# Mutating an antibody Fv against a Thiothrix ProQ/FINO family protein

How can an antibody cover a surface where greasy side chains lie among positive charges and exposed backbone? Hydrophobic groups favor burial, while polar groups need partners to replace the water they lose. This site on a ProQ/FINO family protein from Thiothrix posed both demands, across helices and a connecting loop.

Target sequence: MNGFNVWLNFQPLALGIDKDLFKLVNDEQFPGGSKKVVQKVLKMHTRHGRYLAALVQGGERYQLEGVINGVVSEPERLWAAEKIKARQ

Starting antibody Fv: VH: EVQLVESGGGLVQPGGSLRLSCAASGFNFSDDEMNWVRQAPGKGLEWVSYINENSNKIYYADSVKGRFTISRDNAKNSLYLQMNSLRAEDTAVYYCARLYFDVDDDDDDDDVGYWGQGTLVTVSS VL: DIVMTQSPLSLPVTPGEPASISCRSSQSVEGFLGVNLLDWYLQKPGQSPQLLIYLASYRASGVPDRFSGSGSGTDFTLKISRVEAEDVGVYYCMQSLKGFTFGQGTRLEIK

Here is the predicted structure of the unmutated complex.
């Protein structure tokens, strides 16, 4: 398995990361490269407890290759805290 | 409530044709990818065909290529399978299926796949 | 084409006992970012198939936690920690990396 450290460590992802993920898949590959599959996988990843916890901590947002692109905003931190609380 | 209701099955002779329909409700059909899956009596599941939301990606199992045509009418929330040159081995219950359910950001219950009840196609002399 | 092979094909189980079903693919079903595009379905007698597990290990909504999926690449396992009478039916794995391909099915029955 290969992957990106940002992804593997559940670090906050840059806004618009879905567009970067679409470039990683072969959109000719059916159905494993479809946009629906990418969106599903991204949803599961960004709703993971470790990802929500990283959002609550705040800080930098990263592109997959590790380049800083953005920061976690206060509304996003509050949203993540609410999601964690709703699961309890 | 998501509902998929197949119709159009029946008895047909080899070489004949049938058109299956699937009426969808309870979800945004026009945003979703749809499939036909079949099951011969007493046998396992076999994927038949796929169509994406705007019909610009369509795929078929090798066993049906050139004989079956999948289509959809998003205004009518309907999926279709035109089956031509039917053979005995096409005898099966045909299911209309959405294999993943992922339509919005409300993350309860959005991961449920749905299948219709099926419609029986019997190809026999 | 990716061939999916299940074992066993018939699985008689005493209620309350565990059950384990193997699914092996002829090629890796690992897609982008290492995600395994493998699902499990249950078809109860007289019913349409229903999703149990997706992406190898995630339980679908409403599926009891006695069901679990594991594995990666080419080897996958569905486990039921304590079989109940309502678990009777045919279990299918399905890959969705290249086309959709189902395994042959495993018939679970109470003995």
């Amino acid at each position: 398995m290969n992957g990106f450290n940002v992804w593997l460590n559940f670090q906050p992802l840059a806004l618009g990361i879905d567009k970067d993920l679409f470039k990683l898949v072969n959109d000719e590959q059916f159905p494993g490269g479809s946009k629906k599959v990418v969106q599903k996988v991204l949803k599961m990843h960004t709703r993971h407890g470790r990802y929500l916890a990283a959002l609550v901590q705040g800080g930098e947002r990263y592109q997959l290759e590790g380049v800083i692109n953005g920061v976690v905003s206060e509304p996003e931190r509050l949203w993540a805290a609410e999601k964690i609380k709703a699961r309890q | 409530e998501v509902q998929l209701v197949e119709s159009g099955g029946g008895l047909v002779q080899p070489g004949g044709s049938l058109r299956l329909s699937c009426a969808a409700s309870g979800f945004n059909f026009s945003d979703d990818e749809m499939n036909w899956v079949r099951q011969a009596p007493g046998k396992g599941l076999e994927w038949v065909s796929y169509i994406n939301e705007n019909s610009n990606k369509i795929y078929y199992a090798d066993s049906v290529k050139g004989r079956f045509t999948i289509s959809r009418d998003n205004a009518k929330n309907s999926l279709y399978l035109q089956m031509n040159s039917l053979r005995a081995e096409d005898t099966a219950v045909y299911y209309c299926a959405r294999l993943y359910f992922d339509v919005d950001d409300d993350d309860d219950d959005d991961d449920v796949g749905y299948w219709g009840q099926g419609t029986l196609v019997t190809v026999s002399s | 084409d990716i061939v999916m092979t299940q074992s066993p094909l018939s699985l008689p189980v005493t209620p309350g006992e565990p059950a384990s079903i193997s699914c092996r693919s002829s090629q890796s079903v690992e897609g982008f970012l290492g995600v395994n595009l493998l699902d499990w379905y249950l078809q109860k007698p007289g019913q349409s198939p229903q999703l149990l597990i997706y992406l190898a290990s995630y339980r679908a909504s409403g599926v009891p936690d006695r069901f679990s999926g594991s594995g990666s690449g080419t080897d996958f396992t569905l486990k039921i920690s304590r079989v109940e009478a309502e678990d009777v039916g045919v279990y299918y794995c399905m890959q969705s990396l290249k086309g959709f391909t189902f395994g042959q099915g495993t018939r679970l029955e109470i003995k």

All structures and outcomes here were computed, and none of the antibodies was made or assayed. Numbering runs sequentially along each chain, not by an antibody scheme. Each round mutated the baseline, meaning the best design so far, and only a higher-ranking variant replaced it.

1. Heavy-chain tyrosine 59 (CDR-H2), which rested on target Phe30, was changed to methionine, and light-chain lysine 98 (CDR-L3), which grazed the same target loop, to isoleucine. Predicted binding was reduced. Neither replacement held a steady contact, the antibody shifted, and heavy-chain Trp47 and Tyr50 also left target Phe30, suggesting that an aromatic cluster had come apart.

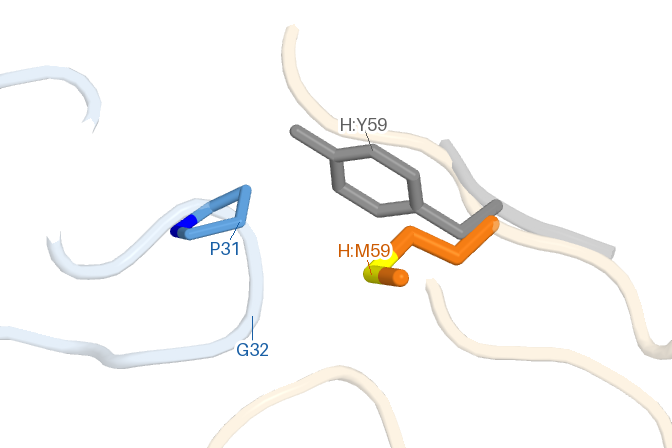
Heavy-chain tyrosine 59 (gray, old binder overlaid on the new pose) to methionine (orange), with target Pro31 and Gly32 (blue). In every panel, a dashed line is a polar contact in that particular model; a bond that most other predictions lack is treated as absent in the text.

2. Heavy-chain tyrosine 100 (CDR-H3), which brushed target Lys40, became lysine, and light-chain glycine 31 (CDR-L1), without a steady contact, became leucine. The variant ranked higher and became the baseline. The lysine lay against target Pro31 and Val37, and the leucine against target Val25. Light-chain Phe32 traded target Val37 for Trp7 and Leu21, while heavy-chain Glu53 gained a salt bridge to target Lys36. Added hydrophobic burial plausibly contributed, though neither mutation was tried alone.

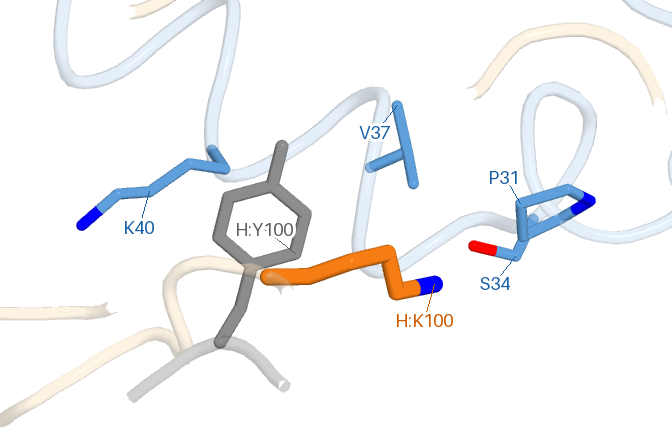
Heavy-chain tyrosine 100 to lysine, with target Pro31, Ser34, Val37 and Lys40.

3. Light-chain leucine 55 (CDR-L2), touching target Met44, became isoleucine, and light-chain leucine 97 (CDR-L3), hydrogen-bonded backbone to backbone with target Gly32, became methionine. The pair was expected to hurt. Methionine kept that bond, but isoleucine lost contact, perhaps because its branched shape fitted poorly. Light-chain Val35 and Tyr58 also left target Trp7 and His48, respectively.

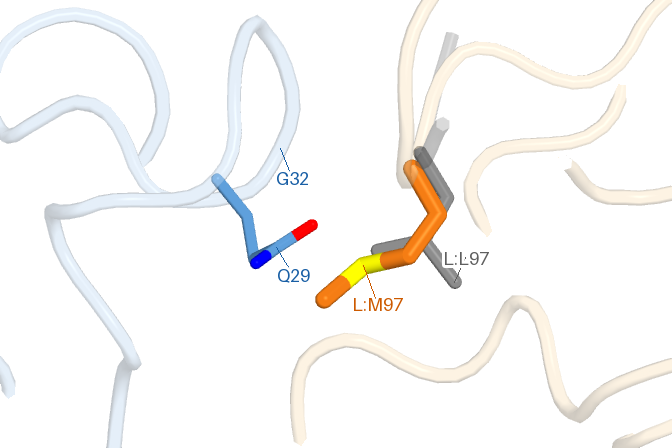
Light-chain leucine 97 to methionine, with target Gln29 and Gly32.

4. Heavy-chain phenylalanine 101 (CDR-H3), lying against target Lys40, became histidine, and light-chain glycine 34 (CDR-L1), just reaching target Leu8, became valine. Predicted binding was sharply reduced. Histidine only skimmed target Lys40. Valine met target Trp7, Val41 and Met44, but the pose shifted and the heavy-chain Glu53 salt bridge broke. Making room for valine may have displaced the antibody.

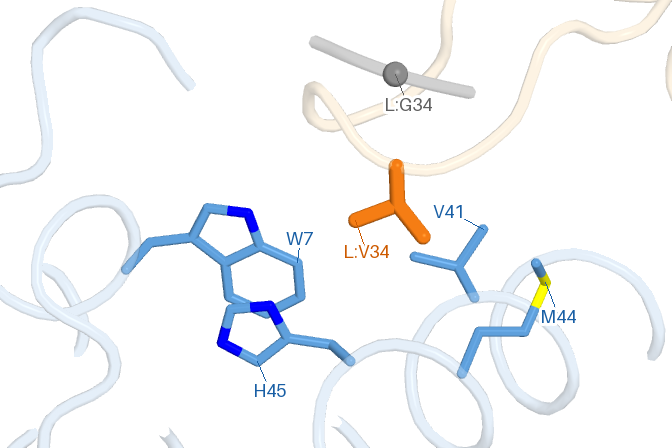
Light-chain glycine 34 to valine, old binder overlaid on the new pose, with target Trp7, Val41, Met44 and His45.

5. This round changed heavy-chain aspartate 110 (CDR-H3), which had no steady partner in the baseline, to glutamine, and light-chain leucine 97, bonded to target Gly32, to arginine. The design ranked lower. Glutamine found no partner either, and arginine lost the backbone bond. A positive charge may also be unwelcome near this lysine-rich surface.

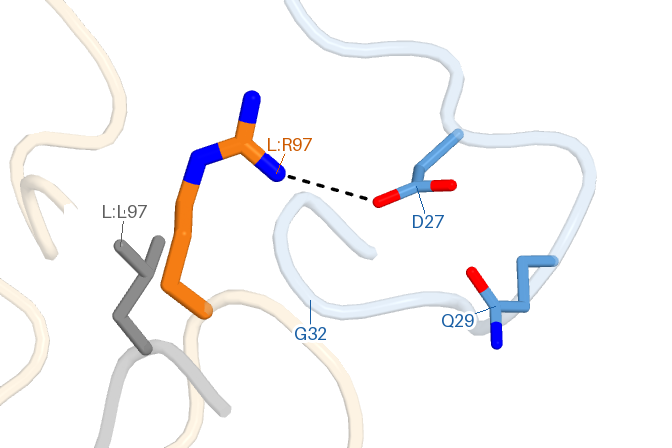
Light-chain leucine 97 to arginine, with target Asp27, Gln29 and Gly32.

6. Heavy-chain lysine 57 (CDR-H2), in faint contact with target Asp27, became arginine, and light-chain leucine 31, on target Val25, became methionine. Together they were expected to reduce affinity greatly. Arginine hydrogen-bonded to target Asn26 and touched Pro31, while methionine covered target Val25 and Val37. Losses elsewhere apparently outweighed these gains: the heavy-chain Glu53 salt bridge disappeared, as did light-chain contacts with target Leu24 and Trp7.

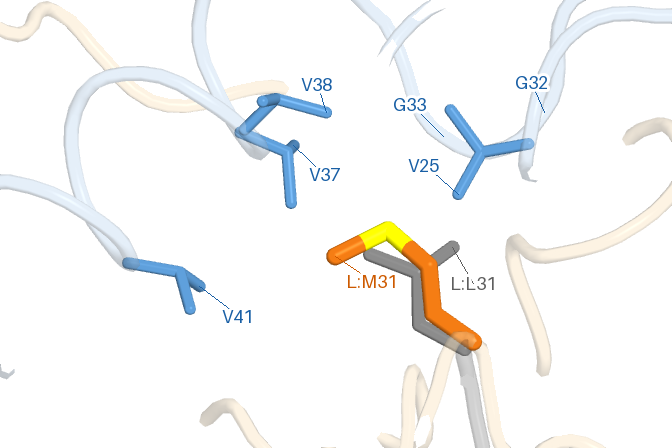
Light-chain leucine 31 to methionine, with target Val25, Val37, Val38 and Val41.

7. Heavy-chain glutamate 53 (CDR-H2), paired with target Lys36, became tyrosine, and light-chain phenylalanine 32 (CDR-L1), nestled against target Trp7, Leu21 and Leu24, became isoleucine. Predicted binding was reduced. Tyrosine made no lasting contact, although heavy-chain Asp32 took over the salt bridge. Isoleucine settled on target Val25 instead, probably covering the hydrophobic patch less well than the ring had.

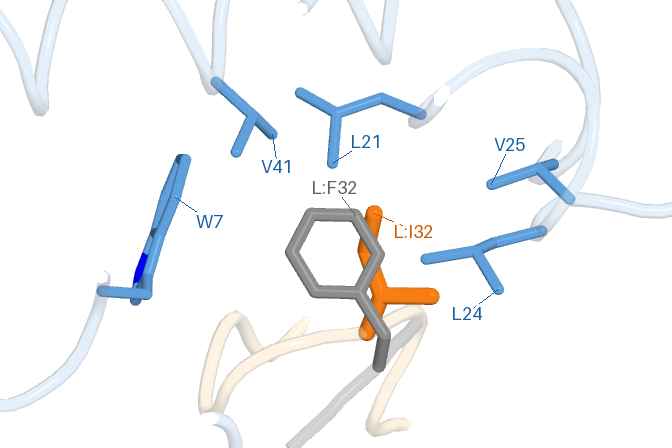
Light-chain phenylalanine 32 to isoleucine, with target Trp7, Leu21, Leu24 and Val25.

8. Light-chain leucine 31, on target Val25, became phenylalanine, and light-chain phenylalanine 32, on target Trp7, Leu21 and Leu24, became tyrosine. The result ranked far lower. The new phenylalanine reached target Val25 and Val37, but tyrosine retained only target Leu24. The pose moved, pulling heavy-chain Trp47 and Tyr50 off target Phe30. Extra bulk and a hard-to-bury hydroxyl were both plausible causes.

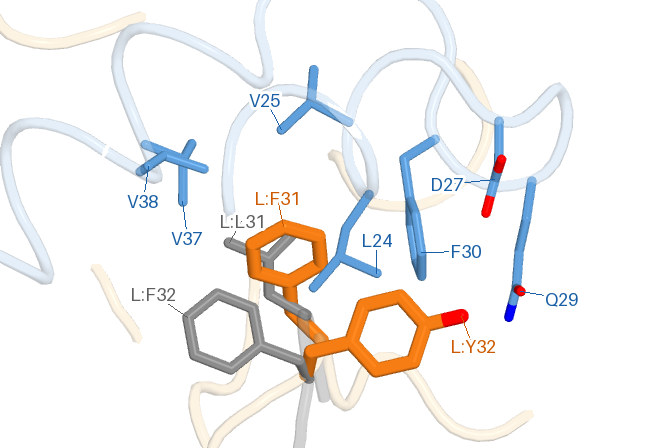
Light-chain leucine 31 to phenylalanine and phenylalanine 32 to tyrosine, with target Leu24, Val25, Phe30 and Val37.

9. Heavy-chain tyrosine 59 became glutamine, and light-chain glycine 99 (CDR-L3) became serine. Both had engaged target Phe30, the first by packing and the second through a backbone hydrogen bond. The mutations were expected to hurt. Glutamine moved to target Pro31, which serine merely grazed, and heavy-chain Trp47 and light-chain Phe100 also released target Phe30. A looser hold on that residue was the likely cost.

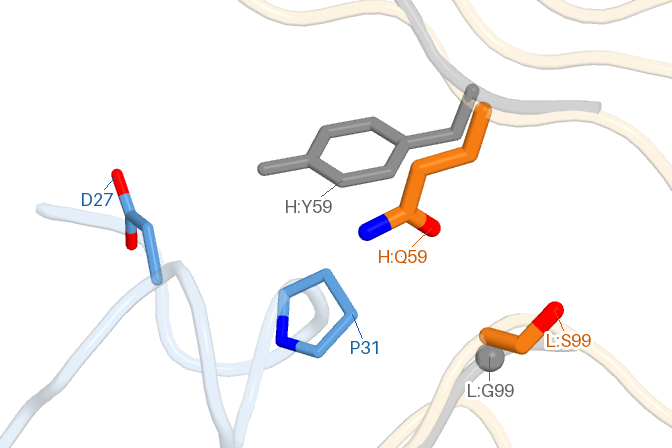
Light-chain glycine 99 to serine and heavy-chain tyrosine 59 to glutamine, old binder overlaid on the new pose, with target Asp27 and Pro31.

10. In CDR-L1, light-chain leucine 33, lightly touching target Trp7 and Leu8, became serine, and light-chain glycine 34, brushing target Leu8, became isoleucine. Predicted binding fell steeply. Serine only skimmed target Asn2, Gly3 and Leu8, while isoleucine met target Trp7. As in round 4, the pose shifted and the heavy-chain Glu53 salt bridge broke, suggesting that this loop needed glycine's small size or flexibility.

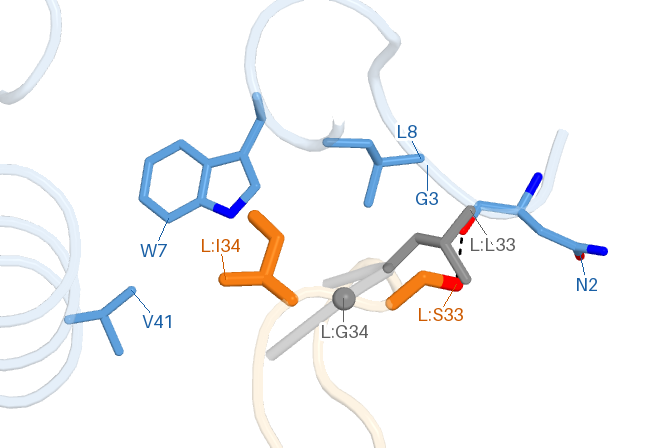
Light-chain leucine 33 to serine and glycine 34 to isoleucine, with target Asn2, Gly3, Trp7 and Leu8.

11. Heavy-chain aspartate 31 (CDR-H1), just touching target Lys36, became asparagine, and light-chain serine 96 (CDR-L3), backbone-bonded to target Gly32, became phenylalanine. Predicted binding improved, and both mutations joined the baseline. Asparagine's contact stayed marginal, whereas phenylalanine kept the bond and added packing against target Pro31. Aromatic rings sit favorably on proline, making this the likelier contributor, although it was not isolated.

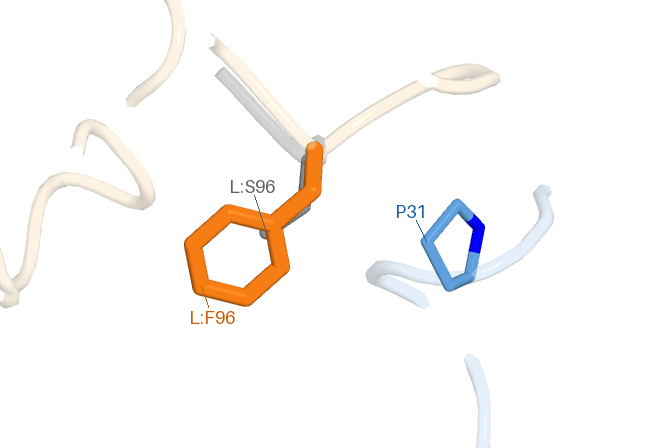
Light-chain serine 96 to phenylalanine, with target Pro31.

12. In CDR-H3, heavy-chain lysine 100, by now only grazing target Lys40, returned to tyrosine, and heavy-chain aspartate 109, without a steady contact, became glutamate. The pair was expected to enhance affinity and was carried forward. Tyrosine lay on target Val37 and Lys40, while glutamate remained unengaged. Heavy-chain Asn31 and Val103 gained backbone hydrogen bonds to target Lys36 and Lys43, respectively. A ring can cover lysine's hydrocarbon stem, which may explain the gain and hints that round 2 owed more to its leucine.

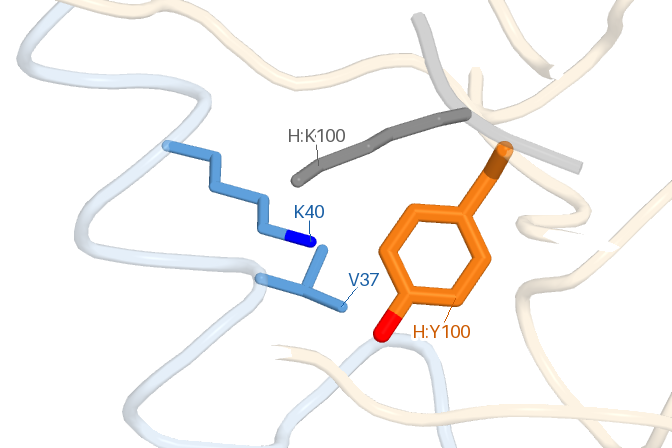
Heavy-chain lysine 100 to tyrosine, with target Val37 and Lys40.

13. Heavy-chain lysine 57, now against target Phe30, became glutamate, and light-chain lysine 98, against target Gln29, became leucine. Predicted binding was essentially unchanged, so the baseline stayed. Leucine preserved its contact, while glutamate's became slight. Neither positive charge seemed essential, though opposing effects could have cancelled.

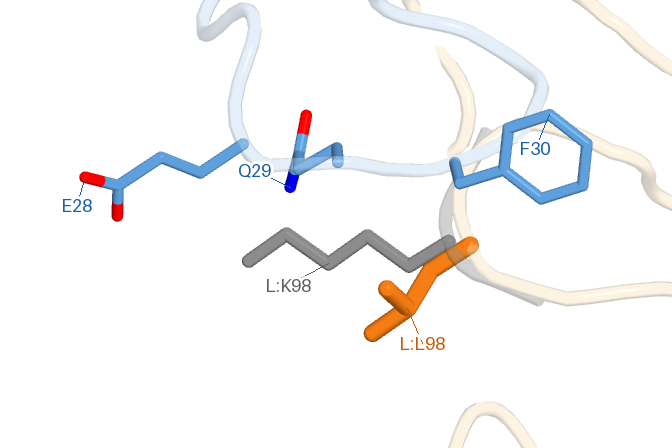
Light-chain lysine 98 to leucine, with target Glu28, Gln29 and Phe30.

14. Heavy-chain valine 103 (CDR-H3), which contacted target Lys43 and Met44, became alanine, and light-chain leucine 37 (CDR-L1), which covered target Gly32 and Val37, became asparagine. This variant ranked far lower. Alanine still touched target Lys43 but lost the backbone bond to it and the contact with target Met44. Asparagine scarcely reached the leucine's partners. Both changes probably sacrificed useful hydrophobic burial.

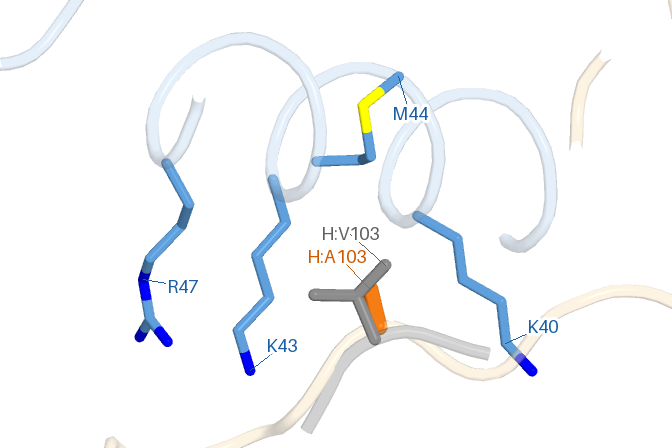
Heavy-chain valine 103 to alanine, with target Lys40, Lys43, Met44 and Arg47.

15. Light-chain phenylalanine 32, now surrounded by target Leu21, Leu24, Val25, Val38 and Val41, became tyrosine, and light-chain glycine 99, backbone-bonded to target Phe30, became isoleucine. A large reduction in affinity was predicted. Isoleucine kept the bond, but tyrosine held only the target leucines. Echoing round 8, a hydroxyl appeared ill suited to this nonpolar patch, though isoleucine may have shared the blame.

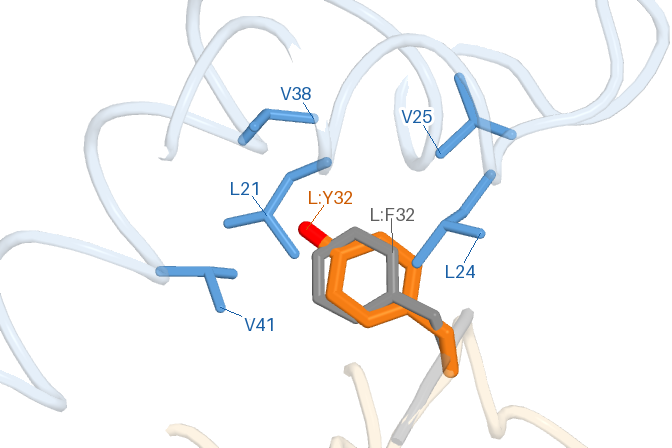
Light-chain phenylalanine 32 to tyrosine, with target Leu21, Leu24, Val25, Val38 and Val41.

16. Light-chain leucine 55, now just brushing target Met44, became tyrosine, and light-chain leucine 97, touching target Gln29 and bonded to Gly32, became glycine. Predicted binding was reduced. Tyrosine reached target Val41 and Met44, and glycine kept its bond while exchanging packing for a backbone hydrogen bond to target Gln29. Heavy-chain Phe101, however, lost target Lys40 and Val41, possibly crowded out by the new ring.

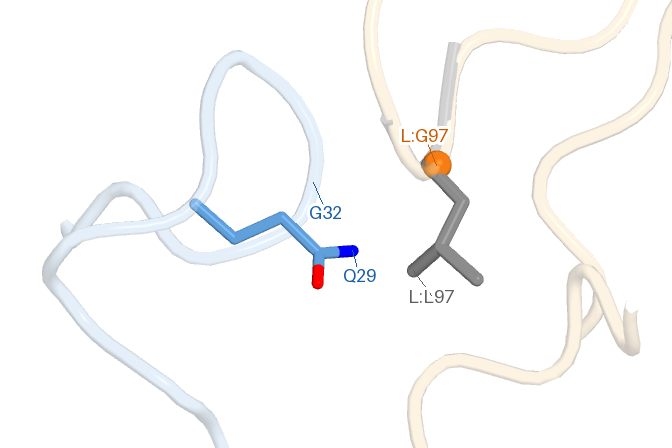
Light-chain leucine 97 to glycine, with target Gln29 and Gly32.

17. Heavy-chain valine 103, on target Lys43 and Met44, became methionine, and light-chain valine 35 (CDR-L1), on target Trp7 and Val41, became phenylalanine. The design ranked lower. Phenylalanine added target Met44 and His45, but methionine held no steady contact, and heavy-chain Tyr100 and Phe101 each lost some packing. The larger side chains may have pushed CDR-H3 away from the helix.

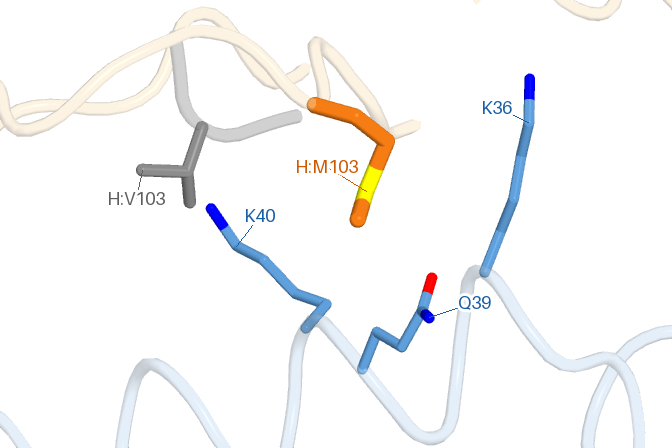
Heavy-chain valine 103 to methionine, old binder overlaid on the new pose, with target Lys36, Gln39 and Lys40.

18. Heavy-chain aspartate 111 (CDR-H3), lacking a steady partner, became glutamate, and light-chain leucine 33, now among target Phe4, Trp7, Leu24 and Leu64, became isoleucine. These mutations were expected to hurt. Glutamate stayed unengaged, and isoleucine retained only target Phe4. Branching nearer the backbone probably shortened its reach, and a new salt bridge from heavy-chain Asp108 to target Arg47 apparently did not compensate.

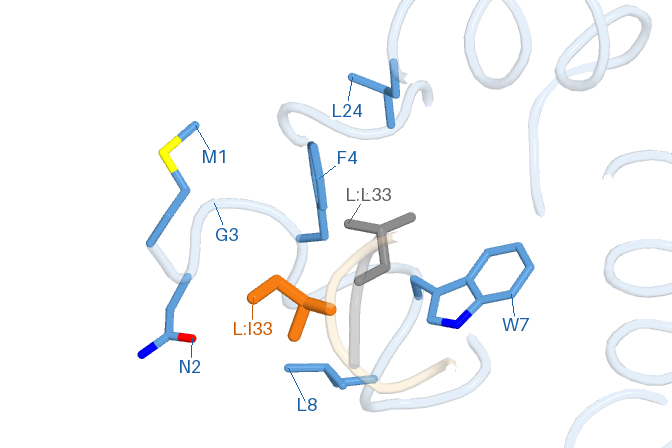
Light-chain leucine 33 to isoleucine, with target Phe4, Trp7, Leu8 and Leu24.

The best design overall was the baseline from round 12, which ranked far higher than the start and had a confidently predicted interface. Its net mutations were heavy-chain aspartate 31 to asparagine and aspartate 109 to glutamate, and light-chain glycine 31 to leucine and serine 96 to phenylalanine.

Final antibody Fv: VH: EVQLVESGGGLVQPGGSLRLSCAASGFNFSNDEMNWVRQAPGKGLEWVSYINENSNKIYYADSVKGRFTISRDNAKNSLYLQMNSLRAEDTAVYYCARLYFDVDDDDDEDDVGYWGQGTLVTVSS VL: DIVMTQSPLSLPVTPGEPASISCRSSQSVELFLGVNLLDWYLQKPGQSPQLLIYLASYRASGVPDRFSGSGSGTDFTLKISRVEAEDVGVYYCMQFLKGFTFGQGTRLEIK

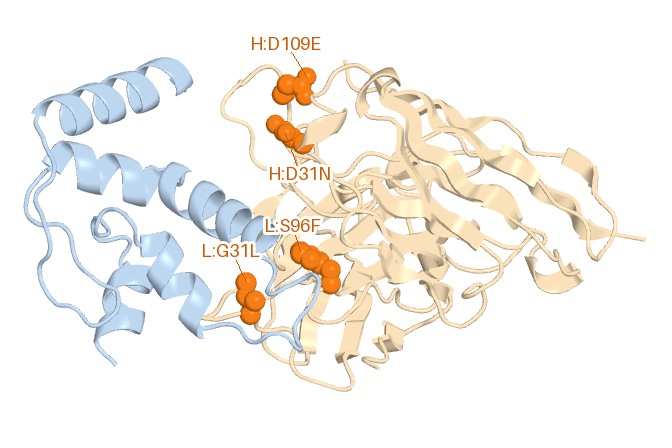
The final complex, with the target pale blue, the antibody pale orange and side chains that differ from the start as orange spheres.

Because mutations came in pairs, the preferences at single positions remain inferences. On the target's hydrophobic patch around Trp7, Leu21, Leu24, Val25 and Val41, the predictions favored closely fitting nonpolar side chains: light-chain Leu31, Phe32, Leu33 and Val35, with Gly34 left small. At the target loop from Gln29 to Gly32, they favored backbone hydrogen bonds from light-chain Phe96, Leu97 and Gly99, with light-chain Leu37 alongside. Aromatic rings covered that loop, heavy-chain Tyr50 and Tyr59 on target Phe30 and light-chain Phe96 and Phe100 on target Pro31.

Along the target's basic helix, the predictions favored an acid, heavy-chain Glu53, opposite target Lys36, rings at heavy-chain Tyr100 and Phe101 beside target Lys40, and the compact heavy-chain Val103 against target Lys43 and Met44. They argued against polar groups at hydrophobic contacts, against replacing light-chain Gly34 or Gly99, and against added bulk that won new contacts by dislodging established ones.